The target was a cyclic nucleotide-binding domain-containing protein from Rhodospirillales.

Target sequence: MNYGITVALLRRVPIFASMEAGALKLLAFSSTYLTVDDGEIICHEGDASDGVYVIEAGKVEVLVERGDTRVRVAVVGPNEVVGEMAVILSQPRSATLKALGPGRLVKIDADIFLSTVTGNAESALGVLRILCARLNGMLRRYEDLSRRLDHPG

Starting binder sequence: SKKSLEEAFAEVAKSDNPNAPPVKVTVPEITDADAYMMGIKPGQRKQLKLKLKSGNYLVIEFELSKDGKSLTLTAYIEKNPDKQ

The predicted pose of the binder on its target:
């Protein structure tokens, strides 16, 4: 296994980008590669959160149960991470992840990821930056919607 | 407000001051995708502790309203009891 390729992938993902080289190598060493087929379920909503997924190739649908149906709330692609918040918050999977076409994923062990994120100051700042960026995006969208409603013109 | 959330939370983290007042932000009208990206479901309350360079913790509390539309985050510094 070439850990350098895995480390390079992790450096392209914002939550990992600020981590020290030693932390990235540990994450890469503890990770496994998954090849998935179109329509393959990666994890189910409610499952124990045993890992964090980074997408190397392909796309993944994020599906949430709404009554008797599944609703696709997001599609994530290469260099993106999914399932990290469930691990960070120590909770079950909040969505079903389903491959959209064939793909390759890197699965990072949940315990190693959590200890790396919580045990390293630079990693903690990386998590903070991601949370702030997500909140800021939500606020910008809300402010844009409010402005449109205030100017019905 | 004019100050971004990133600036407000960064100030809390950089302060490294357990006595500083918490910073609290409520974001209305979030989507199911937003909730997923934050790892929280309607009616849940969660807490995350992130270790800082000083050894103290940045604590982030998450709360999503029962209707799933209003997300509240509260951030503050907690002193590490094992640090001298």
């Amino acid at each position: 296994m070439n850990y350098g390729i895995t480390v390079a992938l992790l450096r392209r993902v914002p939550i990992f980008a600020s981590m020290e080289a030693g932390a990235l190598k540990l994450l890469a060493f503890s990770s496994t590669y998954l090849t998935v087929d179109d329509g393959e379920i990666i994890c189910h909503e409610g499952d124990a959160s045993d890992g964090v997924y980074v997408i190397e190739a392909g796309k993944v649908e994020v599906l949430v149960e709404r009554g008797d149906t599944r609703v696709r709330v997001a599609v994530v692609g290469p260099n993106e991470v999914v399932g990290e918040m469930a691990v960070i918050l120590s909770q079950p999977r909040s969505a079903t992840l389903k491959a959209l076409g064939p793909g390759r994923l890197v699965k990072i062990d949940a315990d190693i990821f959590l200890s790396t994120v919580t045990g390293n100051a630079e990693s903690a700042l990386g998590v903070l930056r991601i949370l702030c960026a997500r909140l800021n995006g939500m606020l910008r969208r809300y402010e844009d919607l409010s402005r449109r409603l205030d100017h019905p013109g | 407000s004019k100050k971004s959330l990133e600036e407000a939370f960064a100030e809390v983290a950089k302060s490294d001051n357990p006595n500083a007042p918490p910073v609290k932000v409520t974001v209305p009208e979030i989507t199911d995708a937003d909730a997923y990206m934050m790892g929280i479901k309607p009616g849940q309350r969660k807490q995350l502790k992130l270790k800082l360079k000083s050894g103290n913790y940045l604590v982030i509390e998450f709360e999503l309203s029962k209707d799933g539309k209003s997300l509240t985050l509260t951030a503050y510094i907690e002193k590490n009891p094992d640090k001298q």

Every structure and every effect on binding described here was computed, not measured.

The first design, with leucine in place of both Ile30 and Lys46, showed a predicted gain in affinity. Loop residue Leu30 packed against the target's Met138, which isoleucine had only grazed, while strand position 46 shifted from target Leu89 to Gln91. Binder Ile40 and Leu48 now met Leu89. Better nonpolar packing may have outweighed the loss of backbone hydrogen bonds. This design became the parent.

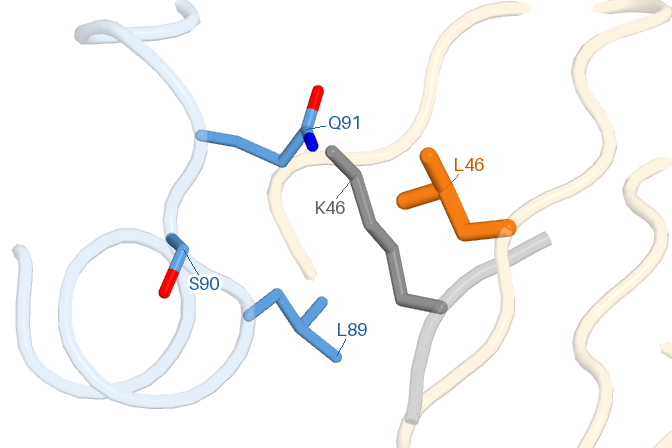
Leucine in place of Lys46 near target Leu89 and Gln91, with the old side chain gray, the new one orange and target residues blue. Here and below, any dashes link polar atoms that lie close in one sampled model; some don't hold up in repeat predictions, and the text doesn't count them.

With phenylalanine in place of both Tyr36 and Met38, in the second helix, the binder was expected to underperform the parent. Phe36 lost tyrosine's backbone hydrogen bond to target Ser94. Phe38 kept methionine's partners and added target Leu131, but a rigid ring may have suited that site less well than a flexible chain.

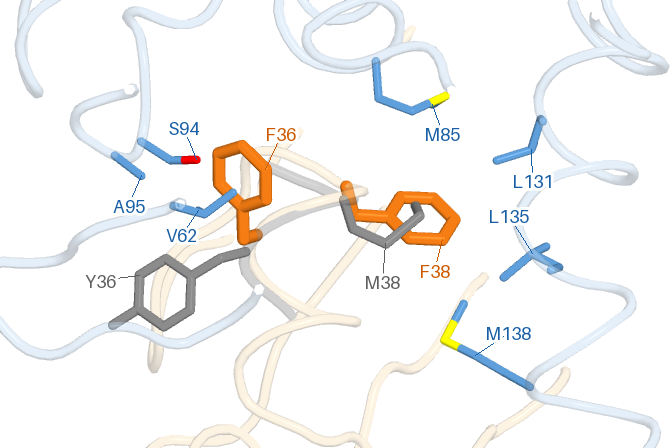
Phenylalanine in place of Tyr36 and Met38, with target Val62, Ser94, Leu131 and Met138.

Swapped into the parent, leucine in place of Val27 and Pro28, glutamate in place of Lys41 and tryptophan in place of Leu46 severely impaired predicted binding. The first strand loosened its hold on target Met138 and Tyr142. Charge reversal at position 41 removed the salt bridge to target Glu45 and plausibly introduced repulsion.

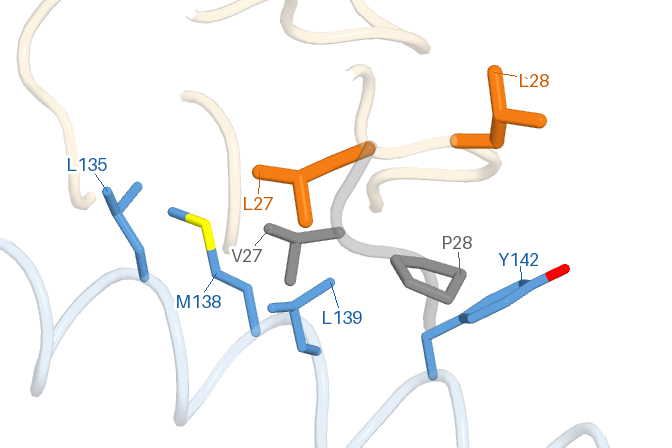
Leucine in place of Val27 and Pro28, with target Met138, Leu139 and Tyr142.

For modelled binding, phenylalanine in place of Leu5 with asparagine in place of Asp32 was harmful. In the first helix, Phe5 kept target Leu135 and Leu139 but lost Cys132. Neutral Asn32 still touched target Val73 but could not form aspartate's salt bridge with Arg66. Either loss could have been responsible.

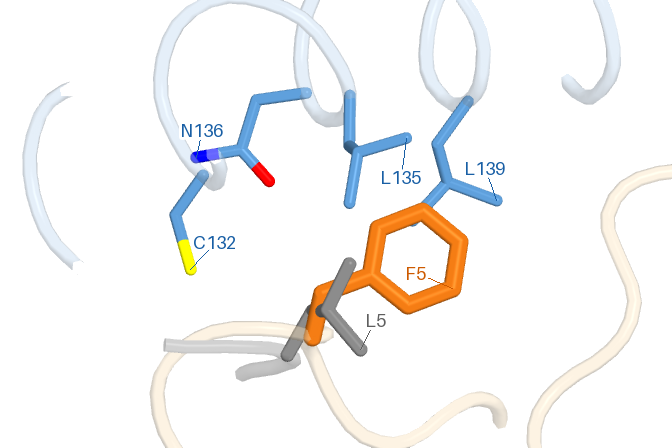
Phenylalanine in place of Leu5, with target Cys132, Leu135 and Leu139.

Asparagine in place of Glu29, phenylalanine in place of Leu30, proline in place of Asp34 and serine in place of Gly39 brought predicted binding down. Ser39 gained hydrogen bonds to target Ala86 and Ser94, and Phe30 reached Leu135. However, Pro34 largely let go of target Met138, and proline, lacking a backbone amide hydrogen, may have disturbed the second helix.

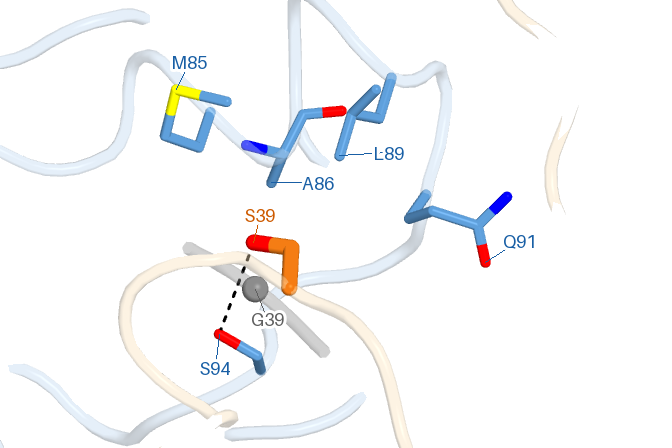
Serine in place of Gly39, with target Met85, Ala86 and Ser94.

Histidine in place of Leu5, together with tyrosine in place of Gly39, was expected to weaken the complex greatly. The more polar His5 lost target Cys132 and Leu135, keeping only Leu139. Tyr39 reached target Met85 and Ala86, but its neighbour Ile40 left Leu89, suggesting that the loop accommodated a side chain poorly here.

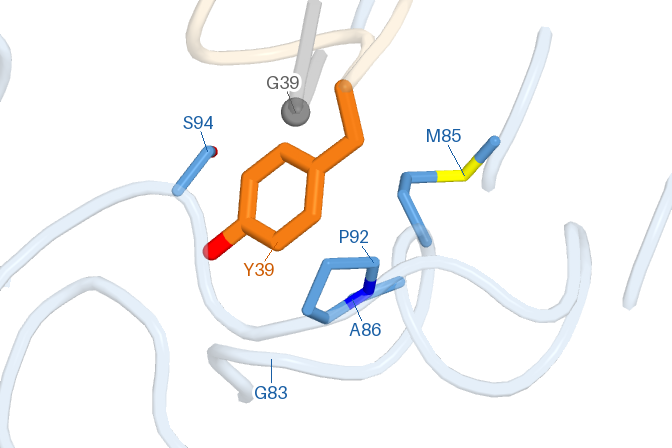
Tyrosine in place of Gly39, with target Met85, Ala86 and Ser94.

A design with leucine in place of Val27, proline in place of Tyr36, glutamine in place of Met37 and glutamate in place of Leu58 showed a computed loss in affinity. Each position gave up packing: Leu27 against target Met138, Pro36 against Val73, Gln37 against Val82 and Arg134, and Glu58 against Leu128. The polar replacements probably matched these largely hydrophobic surfaces poorly.

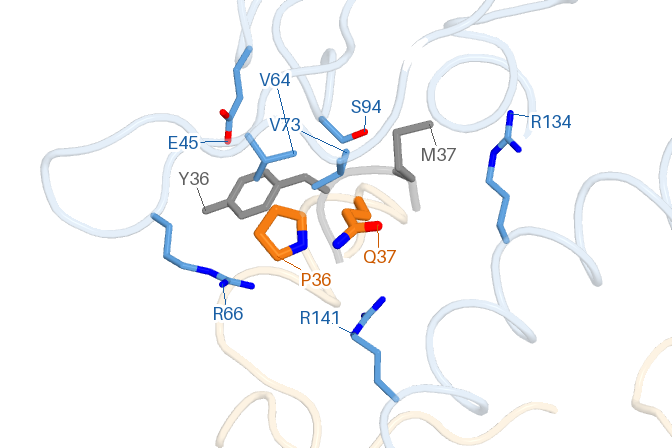
Proline in place of Tyr36 and glutamine in place of Met37, with target Val64, Val73 and Arg134.

With phenylalanine in place of Leu5, glutamine in place of Met38 and Leu58, and isoleucine in place of Leu73, the binder was predicted to fall far short of the parent. No reliable bound arrangement emerged, so new contacts could not be read. The original residues had all lain against the target helix bearing Leu128 and Leu135, where polar glutamines would plausibly be costly to bury.

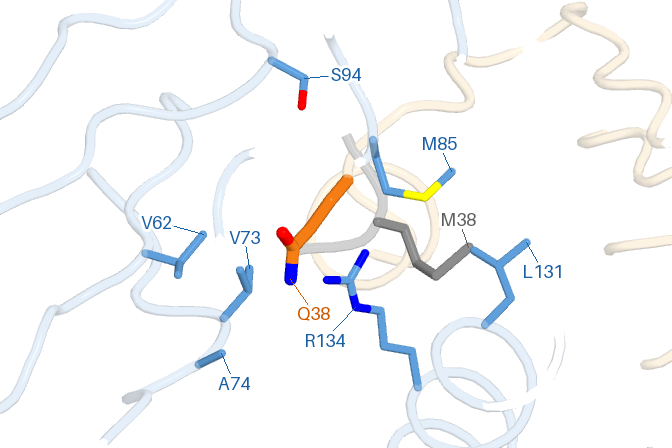
Glutamine in place of Met38, with target Met85, Leu131 and Arg134.

Introducing serine in place of Pro28, phenylalanine in place of Tyr36 and Lys53, and methionine in place of Leu58 left predicted binding about the same. Ser28 lost target Tyr142, but Met58 preserved packing on Leu128, Phe53 stayed against Glu122, and Phe36 settled against Val62, Val82 and Ala95. Tyrosine's hydroxyl therefore seemed dispensable, at least in this combination. The parent was retained.

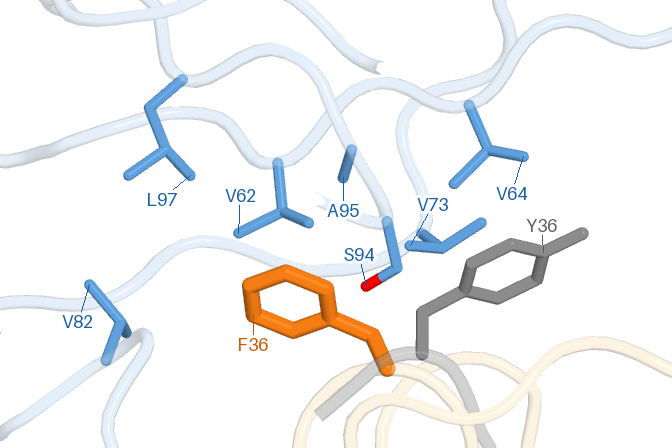
Phenylalanine in place of Tyr36, with target Val62, Val82 and Ala95.

For computed binding, serine in place of Ala33 with asparagine in place of Gln44 was very harmful. Ser33, in the second helix, gained a hydrogen bond to the backbone of target Val73, while the shorter Asn44 lost a marginal contact with Gln91. Binder Met37 also left target Val82, but such modest shifts did not explain so large an effect.

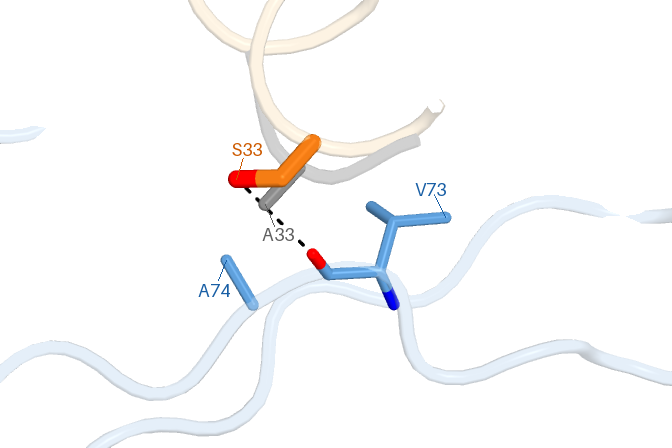
Serine in place of Ala33, with target Val73 and Ala74.

Leucine in place of Val23 and aspartate in place of Glu63 sent predicted binding up. Neither strand position touched the target consistently before or after, so contacts offered no explanation. Both substitutions were carried into the new parent.

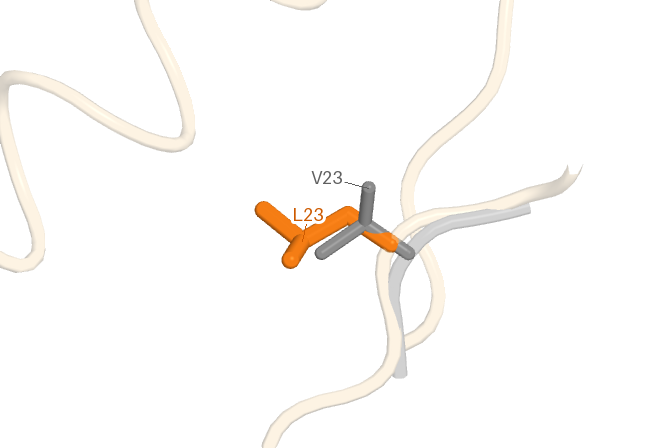
Leucine in place of Val23, with no target residue close enough to draw.

Asparagine in place of Leu46, with phenylalanine in place of Leu73, was expected to weaken the complex markedly. Asn46 kept target Leu89 and Gln91 and added a hydrogen bond to the latter. Phe73, in the last strand, held target Leu135 but lost Leu131. The new bond apparently could not offset poorer hydrophobic fit.

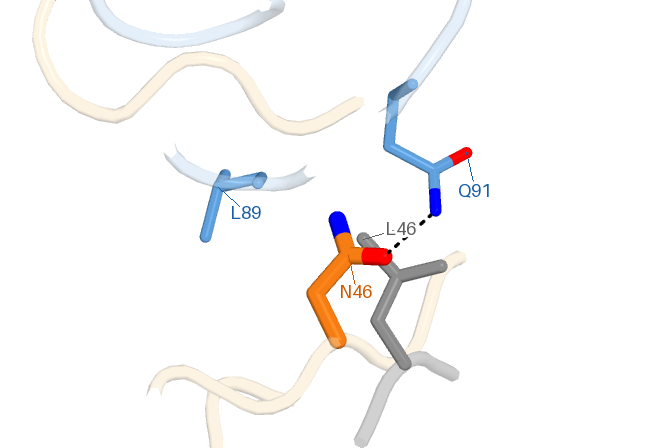
Asparagine in place of Leu46, with target Leu89 and Gln91.

A design with isoleucine in place of Leu5, glycine in place of Ala33, arginine in place of Gln44 and lysine in place of Leu50 showed a large predicted loss in affinity. The complex could not be modelled with confidence. Glycine may have destabilized the second helix, and lysine put a charge where leucine had met target Ala124 and Val127.

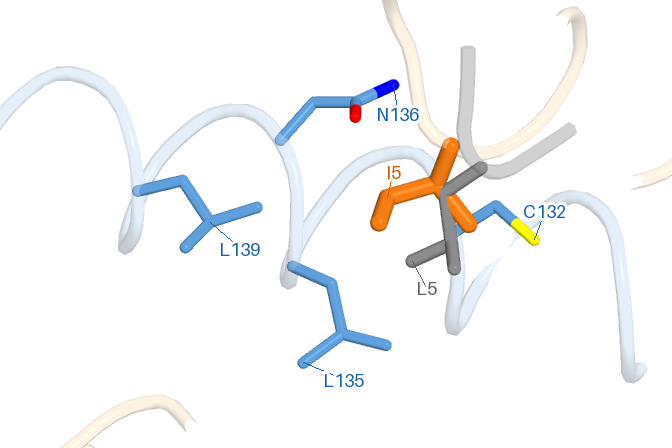
Isoleucine in place of Leu5, with target Cys132, Leu135 and Leu139.

With leucine in place of Ala10, valine in place of Ile40, isoleucine in place of Leu48 and alanine in place of Leu64, the binder was predicted to outbind the parent. Strand residue Ile48 added target Ile88 to its packing on Leu89, although Val40 withdrew from Leu89. Leu10 only brushed the target, and Ala64 stayed clear. Elsewhere, binder Glu6 gained a salt bridge to target Arg129. No substitution could be credited alone, and all were carried forward.

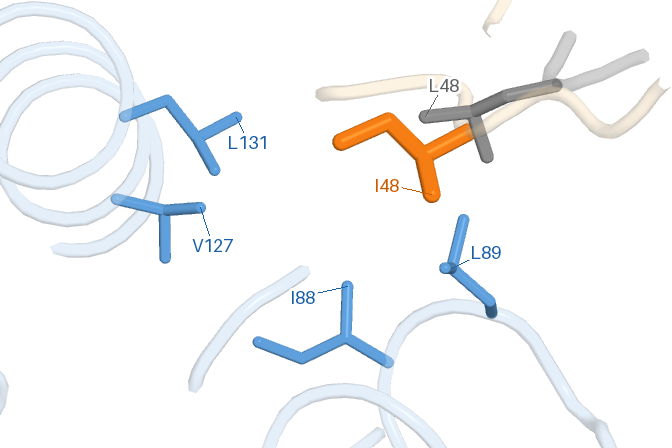
Isoleucine in place of Leu48, with target Ile88 and Leu89.

Swapped into this parent, alanine in place of Glu6 and serine in place of Asp34 sharply impaired modelled binding, leaving no dependable bound structure. These helical residues had formed salt bridges with target Arg129 and Arg141, respectively. Removing both carboxylates probably cost the binder electrostatic anchors along the target helix.

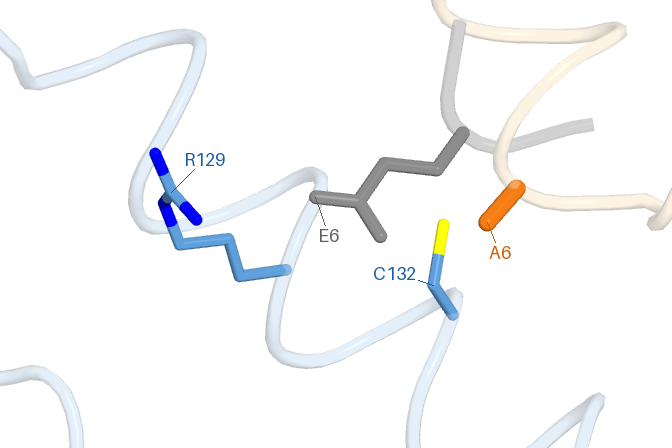
Alanine in place of Glu6, with target Arg129 and Cys132.

For predicted binding, tyrosine in place of Met38 with phenylalanine in place of Gln47 was highly detrimental. Strand position 47 merely grazed target Leu89 either way. Tyr38 hydrogen-bonded to the backbone of target Leu131 and Leu135 but stopped packing on Leu135, and binder Phe62 lost target Met85. As with phenylalanine earlier, a ring may have fitted this site poorly.

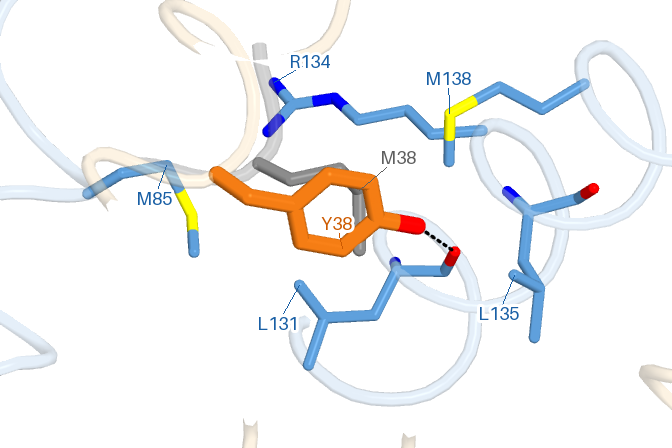
Tyrosine in place of Met38, with target Leu131, Arg134, Leu135 and Met138.

The best design combined Leu10, Leu23, Leu30, Val40, Leu46, Ile48, Asp63 and Ala64. It had a confidently modelled interface and was predicted to bind far better than the starting binder.

Final binder sequence: SKKSLEEAFLEVAKSDNPNAPPLKVTVPELTDADAYMMGVKPGQRLQIKLKLKSGNYLVIEFDASKDGKSLTLTAYIEKNPDKQ

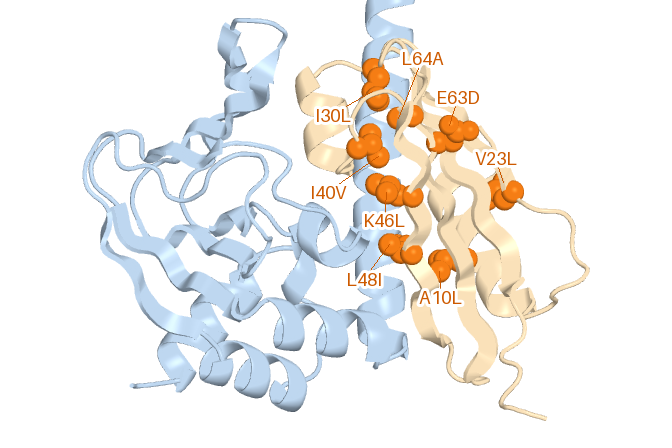
The final complex, with the target pale blue, the binder pale orange and side chains that differ from the start as orange spheres.

Overall, the predictions favored hydrophobic coverage of the target helix from Leu128 to Leu139, supplied by binder Leu5, Phe9, Val27, Met38, Leu58, Phe62 and Leu73. They also favored aliphatic residues at binder positions 46 and 48 against target Ile88 and Leu89, and an aromatic ring at 36 beside target Val62 and Ala95. Complementary charges completed the interface: binder Glu6, Asp32 and Asp34 paired with target Arg129, Arg66 and Arg141, and binder Lys41 with target Glu45.

Because substitutions always came in groups, the cautions rest on inference. The predictions favored keeping those charges, leucine at binder position 5, alanine at 33 and glycine at 39, while avoiding rings at 38 and 73, proline in the second helix, and polar groups on the hydrophobic face. A new hydrogen bond was no guarantee of tighter predicted binding.